# Designing a minibinder against a Bacteroides DUF3836 protein

A tyrosine on one of the target's strands stands out at this site, since the starting binder meets it with both a strand and a helix. The target is a DUF3836 domain-containing protein from Bacteroides, possibly just one domain of it, and the binder has 84 residues.

Target sequence: MNATVILSAVMAMATSVASVSNFAYNSEINNGKVESQTVYEVQNQKYLQPHLKYNYTYDEQNRLIQKEVLKWNKQAQKYDKDRCLTITYGTDKTAVEYASWNTGTNAYSNIKEKAVYRENAMGMAENYQSYAWNERQNEWDLVVEHATLSWEEALLTMK

Starting binder: RRVFEIVELSEEERDVAALVLDFLKGGSKNDPEGLDEVMKALARLSEKEIREIAQYLEQELEDNRQGKLELPFIFKLAERLKRN

Structure prediction before any mutation:
């Protein structure tokens, strides 16, 4: 039984079919890269309710460096700026920051979460650290850490 | 060029997504057995199934930014397990 194929444009247009999924995506793709996506909640089998919009920015090496998230404002019938994910690539780590929109500064200036992903020489995940801003202490608190010993590094250090 | 798609999760995909959500929402921060269970469940899935689950979880974790940040690491670990 091929559940992932039962949704087709024709069947979706012809009948109201019960969906086991809550979301639909409309993607704009240029030069092989996704530039934006509109996310809908699927209601009553075929009604699409606007939910979120994503805007993507890439560097000259075609790596994602920014994902902007807009939220549908039902009252105003338009998308409002909500938050932005910014990605910075280093030699052996990747850093990601979440910043919320600040209407006072007219910028994504409220940075409250960040994470660092470290990889071994093979590009395999080795370490994850996430931080939350501590407003009381005015500093970053380590919230989650996962550290795995690279089995390749372990093998190399065996005598 | 525009592409429209509806994300449907199979029952197996929903079960795995629920397992991941439970791990992220629970106080299992120092639960290597829970992490291993999640990694093994994801490693058995196809690349397409993992992508569909990732899209679903992104929406389910909308209000849990810490969980959304942890998710890419979990998928990278599962990818590492599939290679071995």
């Amino acid at each position: 039984m091929n559940a992932t194929v039962i949704l087709s444009a024709v069947m979706a247009m012809a009948t109201s079919v019960a969906s086991v999924s809550n979301f639909a995506y409309n993607s704009e793709i240029n030069n092989g890269k996704v530039e934006s996506q509109t996310v809908y909640e699927v209601q009553n089998q075929k009604y699409l309710q606007p939910h979120l919009k994503y805007n993507y920015t890439y560097d000259e090496q075609n790596r994602l460096i920014q994902k902007e998230v807009l939220k549908w404002n039902k009252q105003a019938q338009k998308y409002d700026k909500d938050r932005c994910l910014t990605i910075t690539y280093g030699t052996d780590k990747t850093a990601v920051e979440y910043a919320s929109w600040n209407t006072g500064t007219n910028a994504y200036s409220n940075i409250k979460e960040k994470a660092v992903y470290r990889e071994n020489a093979m590009g395999m995940a080795e370490n994850y650290q996430s931080y939350a801003w501590n407003e009381r202490q005015n500093e970053w608190d380590l919230v989650v850490e996962h550290a795995t010993l690279s089995w390749e590094e372990a093998l190399l250090t065996m005598k | 060029r525009r592409v429209f798609e509806i994300v449907e999760l199979s029952e197996e995909e929903r079960d795995v997504a629920a397992l991941v959500l439970d791990f992220l929402k629970g106080g299992s921060k120092n639960d290597p057995e829970g992490l291993d269970e999640v990694m093994k469940a994801l490693a058995r899935l196809s690349e397409k199934e993992i992508r569909e689950i990732a899209q679903y979880l992104e929406q389910e974790l909308e209000d849990n930014r810490q969980g959304k940040l942890e998710l890419p690491f979990i998928f990278k670990l599962a990818e590492r397990l599939k290679r071995n």

All structures and effects on binding here are a model's presumably reasonable guesses, not measurements. Each design makes replacements in the reference, the best binder so far. Contact partners are target residues unless stated otherwise.

## V7L, Q59R and L77F

The binder's strand residue Val7 pairs with Phe23 and touches Tyr25, while in its helices Gln59 hydrogen-bonds to Tyr25 and Tyr54 and Leu77 touches Ala125. What if all three grow?

Prediction: The set is expected to be strongly deleterious. The model finds no reliable placement. Crowding is plausible, but no single replacement can be blamed.

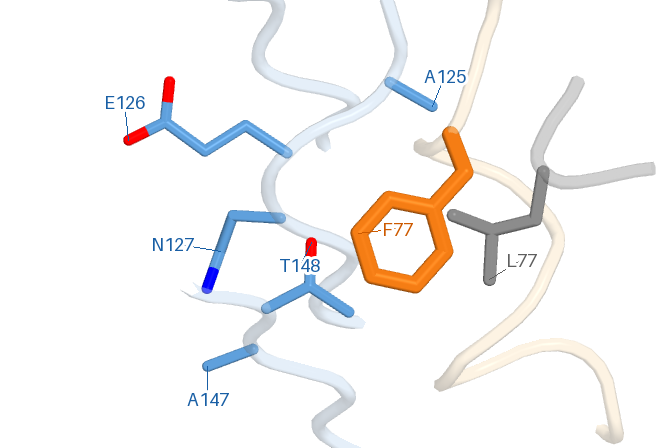
L77F overlaid on the reference pose near Ala125 and Thr148, with the old side chain gray, the new one orange and target residues blue. Only one of the repeated predictions is pictured each time, with dashes for its possible hydrogen bonds; the text follows the consensus of the predictions, so the two can differ.

## E52G, L69V and R80A

Binder Glu52 has no lasting partner, helix 4's Leu69 lies against Val96, Tyr98 and Ala115, and Arg80 touches Met124. What does shortening them do?

Prediction: The effect on binding is predicted to be neutral, and the reference stays. Val69 keeps Val96 and Ala115 but loses Tyr98, while Ala80 still reaches Met124. New contacts in the shifted pose may offset the losses.

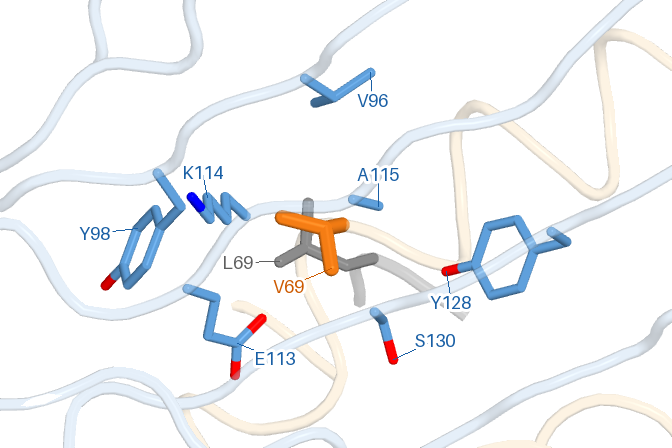
L69V beside Val96, Tyr98 and Ala115.

## F4E

Phe4, on the binder's strand, rests against Ala24, Asn26 and Leu48. How does glutamate fare there?

Prediction: Binding is predicted to weaken sharply, and no dependable complex emerges. A charged carboxylate is probably a poor substitute for a ring covering Ala24 and Leu48.

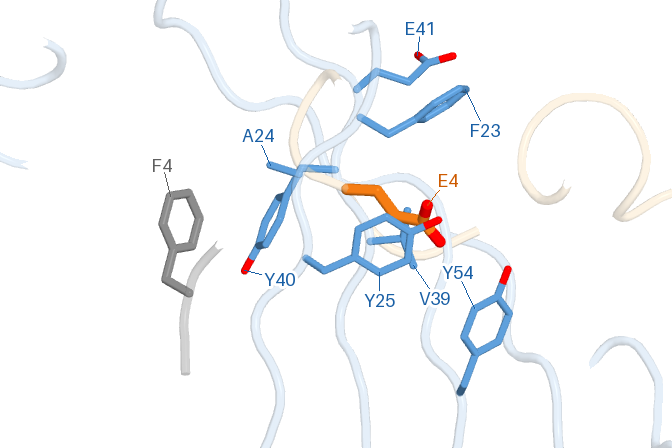
F4E overlaid on the reference pose near Phe23, Ala24 and Tyr25.

## V3T

Binder Val3 pairs with the Ser27 backbone and leans on Ile29. What follows from swapping a methyl for a hydroxyl?

Prediction: This is computed to be neutral, so it is not kept. Thr3 retains the pairing but loses Ile29. The pose shifts, and binder Glu8 gains a contact with Asn22 that may help compensate.

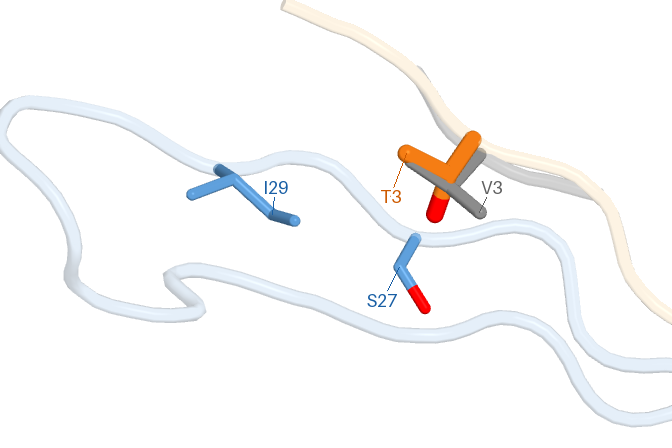
V3T beside Ser27 and Ile29.

## E70Q

Glu70, in the binder's helix 4, lies against Tyr128 and His146 and hydrogen-bonds to both. What happens without its charge?

Prediction: The replacement is predicted to be beneficial, and this design becomes the reference. Gln70 keeps those contacts and adds Val144 as the pose adjusts. An amide probably costs less to bury among these side chains than a carboxylate.

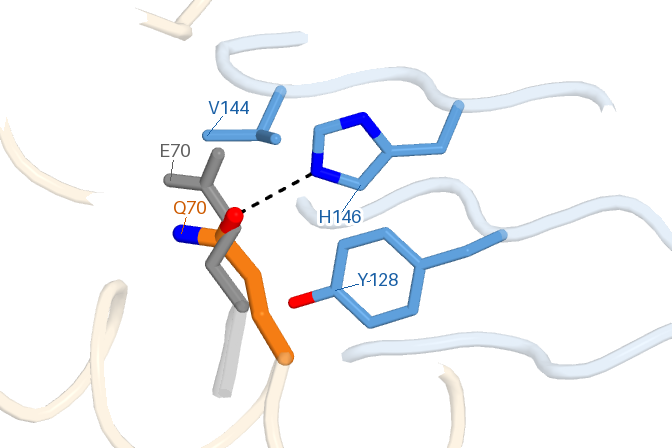
E70Q among Tyr128, Val144 and His146.

## P32D

Pro32, in the binder's helix 2, only grazes Ala147. What does aspartate bring?

Prediction: Modelled binding weakens. Asp32 hydrogen-bonds to His146, but the pose moves and binder Asp63 loses its salt bridge to Lys71. Proline's rigidity may be worth more than the added bond.

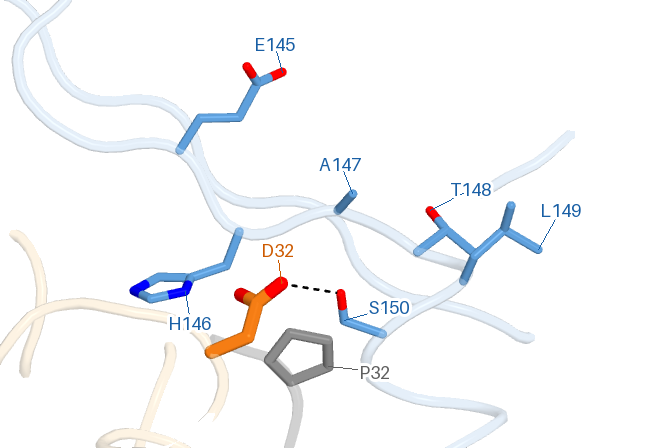
P32D near His146 and Ala147.

## K40I

Lys40, also in helix 2, makes no persistent contact with the target. What is the effect of isoleucine?

Prediction: A large deleterious effect is predicted. Ile40 has no partner either, yet the pose changes, parting binder Phe23 from His146 and binder Glu62 from Arg83. Local contacts do not explain this, though a branched, nonpolar residue might unsettle the helix.

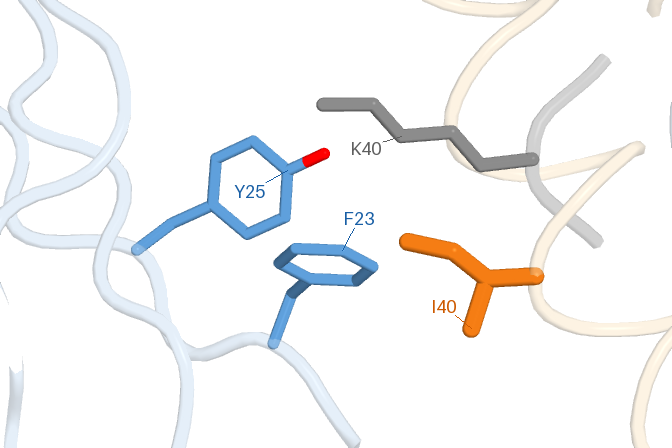
K40I, with the earlier binder overlaid on the new pose and target Phe23 and Tyr25 drawn.

## R2S, E8N and D36Q

In the reference, strand residue Arg2 only brushes Asn26, Ser27 and Glu28, loop residue Glu8 touches Asn22, and Asp36 in helix 2 has no regular partner. What if all three become uncharged?

Prediction: Together they are predicted to strengthen binding, and all three enter the reference. Ser2 hydrogen-bonds to Glu28, Asn8 and Gln36 skim Asn22 and Ala154 respectively, and binder Glu58 gains a hydrogen bond to Tyr25. The new bonds may help, but the credit cannot be divided.

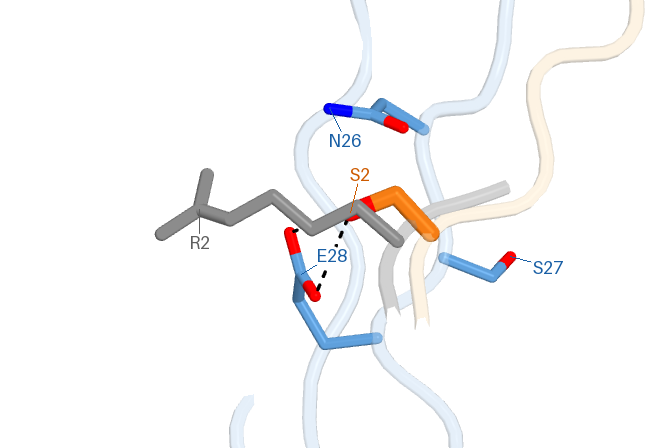
R2S beside Asn26, Ser27 and Glu28.

## V3T, Y56Q and K76H

Binder Val3 still touches Ile29, Tyr56 in helix 3 now lacks a stable partner, and Lys76 in helix 4 forms a salt bridge with Glu119. How do these replacements combine?

Prediction: Binding is expected to weaken greatly, with no trustworthy pose. Losing a nonpolar contact, an aromatic ring and a positive charge could each contribute.

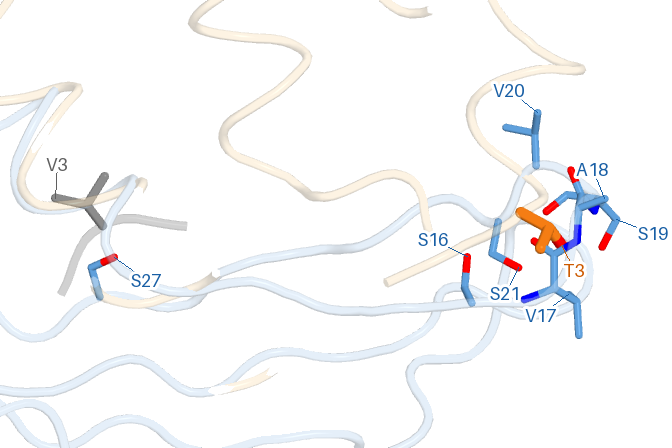
V3T overlaid on the reference pose near Val20, Ser21 and Ser27.

## M39V, Q55V and K76H

Binder Met39 has no consistent target contact, Gln55 in helix 3 lies against Tyr25, and Lys76 pairs with Glu119. What do two valines and a histidine do?

Prediction: The combination is computed to be strongly deleterious. Val39 stays unpartnered, Val55 trades Tyr25 for Phe23, and His76 swaps the salt bridge for hydrogen bonds to Glu119 and Gly123. Binder Glu58 also loses its bond to Tyr25, so a looser hold on that tyrosine may contribute.

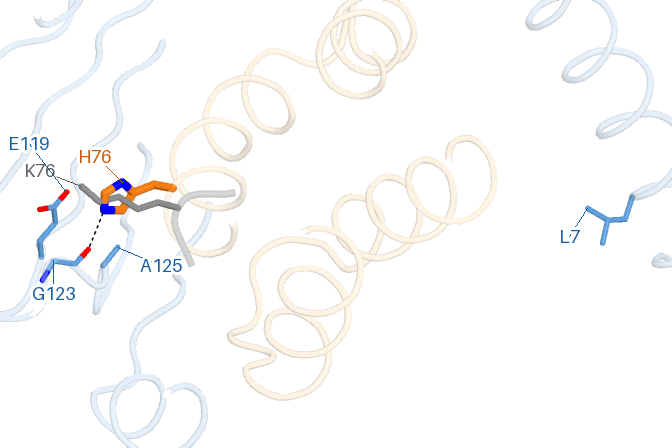
K76H near Glu119, Gly123 and Ala125.

## V3T on the current reference

Binder Val3, now next to Ser2, pairs with Ser27 and touches Ile29. What does threonine alone do here?

Prediction: This time it is predicted to be deleterious. Thr3 again keeps the pairing and loses Ile29, but the pose does not shift. The cost of losing that nonpolar contact apparently depends on the surrounding design.

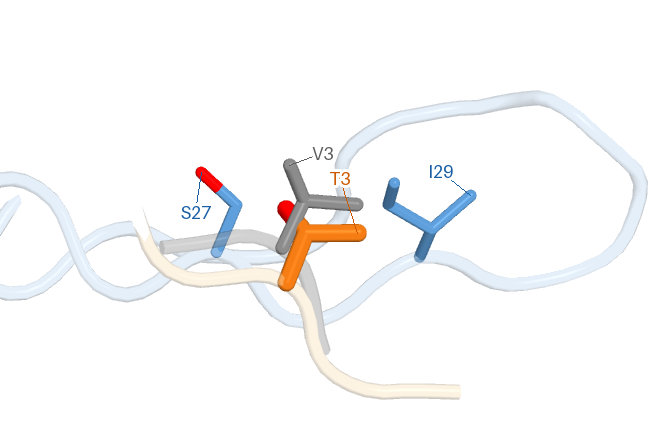
V3T with Ser27 and Ile29.

## L21F, G27M and P32D

The binder's helical Leu21 and Pro32 have no lasting target partners, and its loop residue Gly27 just reaches Val144. What comes of replacing them together?

Prediction: Predicted binding weakens severely, and the binder cannot be reliably placed. P32D was unfavorable alone, and the bulkier Phe21 and Met27 may also disturb the binder's fold.

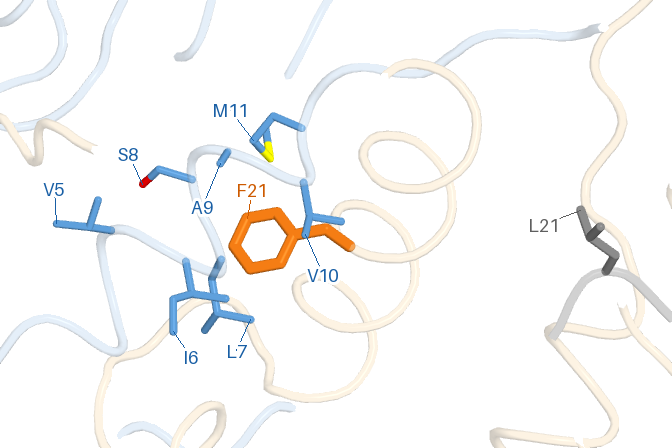
L21F overlaid on the reference pose near Ile6, Leu7 and Val10.

## R1S, F4Y and L35I

Binder Arg1 pairs with the Ile29 backbone, Phe4 covers Ala24, Asn26 and Leu48, and Leu35 in helix 2 lightly touches His146 and Thr148. How does this trio compare?

Prediction: The model expects weaker binding. Ser1 keeps its pairing and Ile35 settles against His146, but Tyr4 retains only Ala24. As with glutamate, added polarity may suit position 4 poorly, although this design does not isolate it.

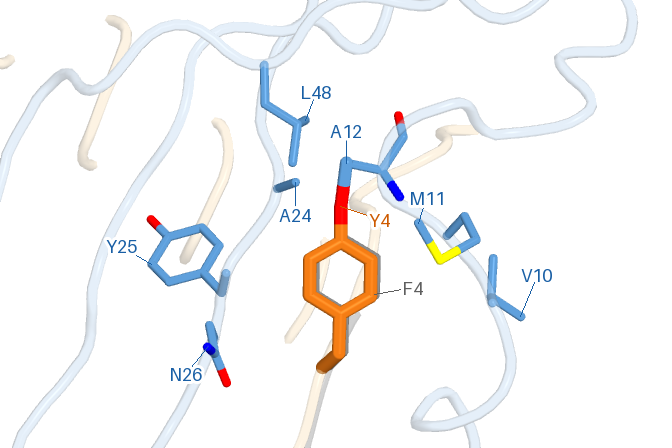
F4Y near Ala24, Asn26 and Leu48.

## V7L

Binder Val7 pairs with the Phe23 backbone and nestles against Phe23 and Tyr25. What does leucine do by itself?

Prediction: It is predicted to be strongly deleterious, leaving no credible pose. Compact, beta-branched valine probably suits both the strand and the space beside these rings. This replacement could also account for the first design's result.

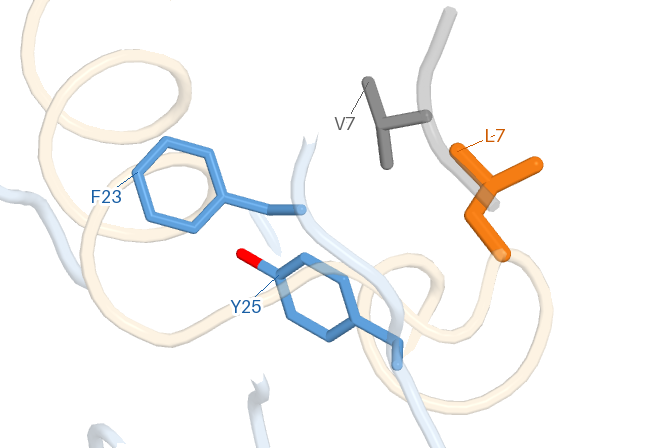
V7L overlaid on the reference pose beside target Phe23 and Tyr25.

## P72H

Pro72, in the binder's helix 4, sits against Tyr117. What changes with histidine?

Prediction: The computed effect is neutral, so the reference stands. His72 touches and hydrogen-bonds to Tyr117, but in the shifted pose binder Leu69 loses its bond to that tyrosine and binder Glu58 its bond to Tyr25. Gains and losses seem to cancel.

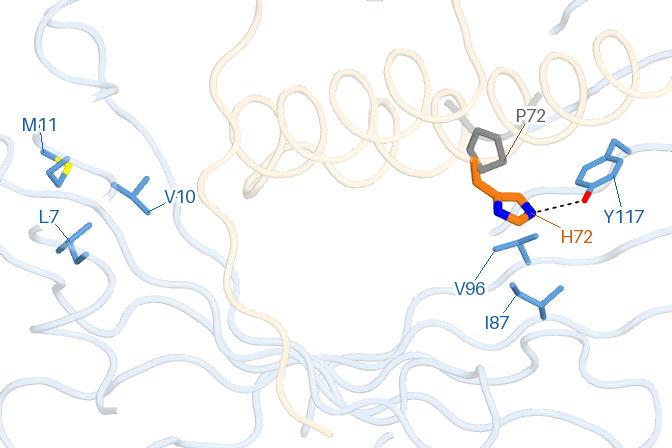
P72H near Val96 and Tyr117.

## The resulting binder

The best design carries R2S, E8N, D36Q and E70Q. It is predicted to bind far more strongly than the start, with a confidently modelled interface.

Final binder: RSVFEIVNLSEEERDVAALVLDFLKGGSKNDPEGLQEVMKALARLSEKEIREIAQYLEQELEDNRQGKLQLPFIFKLAERLKRN

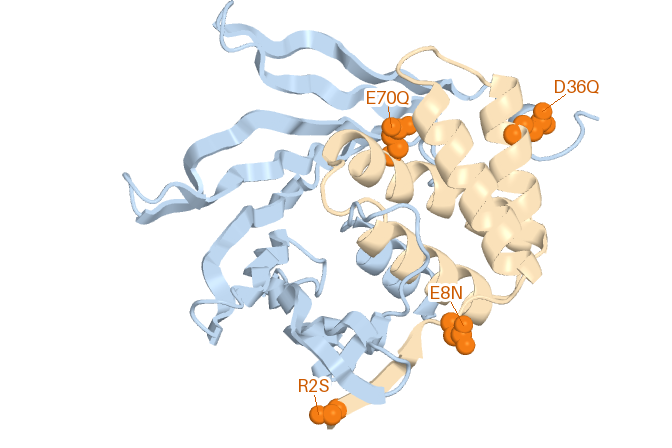
The final complex, with the target pale blue, the binder pale orange and the changed side chains as orange spheres.

## What this target wants

The predictions favor a binder strand paired along target residues 23 to 29, with phenylalanine at binder position 4, valine at 7 and preferably valine at 3. Binder Gln55, Glu58 and Gln59 gather around target Tyr25, though none is tested alone.

In helix 4, the predictions prefer uncharged glutamine at 70, against target Tyr128, Val144 and His146. Binder Leu69 and Phe73 supply nonpolar contact, and Lys76 pairs with target Glu119. Valine at 69 and histidine at 72 appear tolerated, while uncharged residues at 2, 8 and 36 are favored as a group.

The predictions argue against charge at binder position 4, leucine at 7, aspartate at 32 and isoleucine at 40. Even positions that hardly meet the target can matter.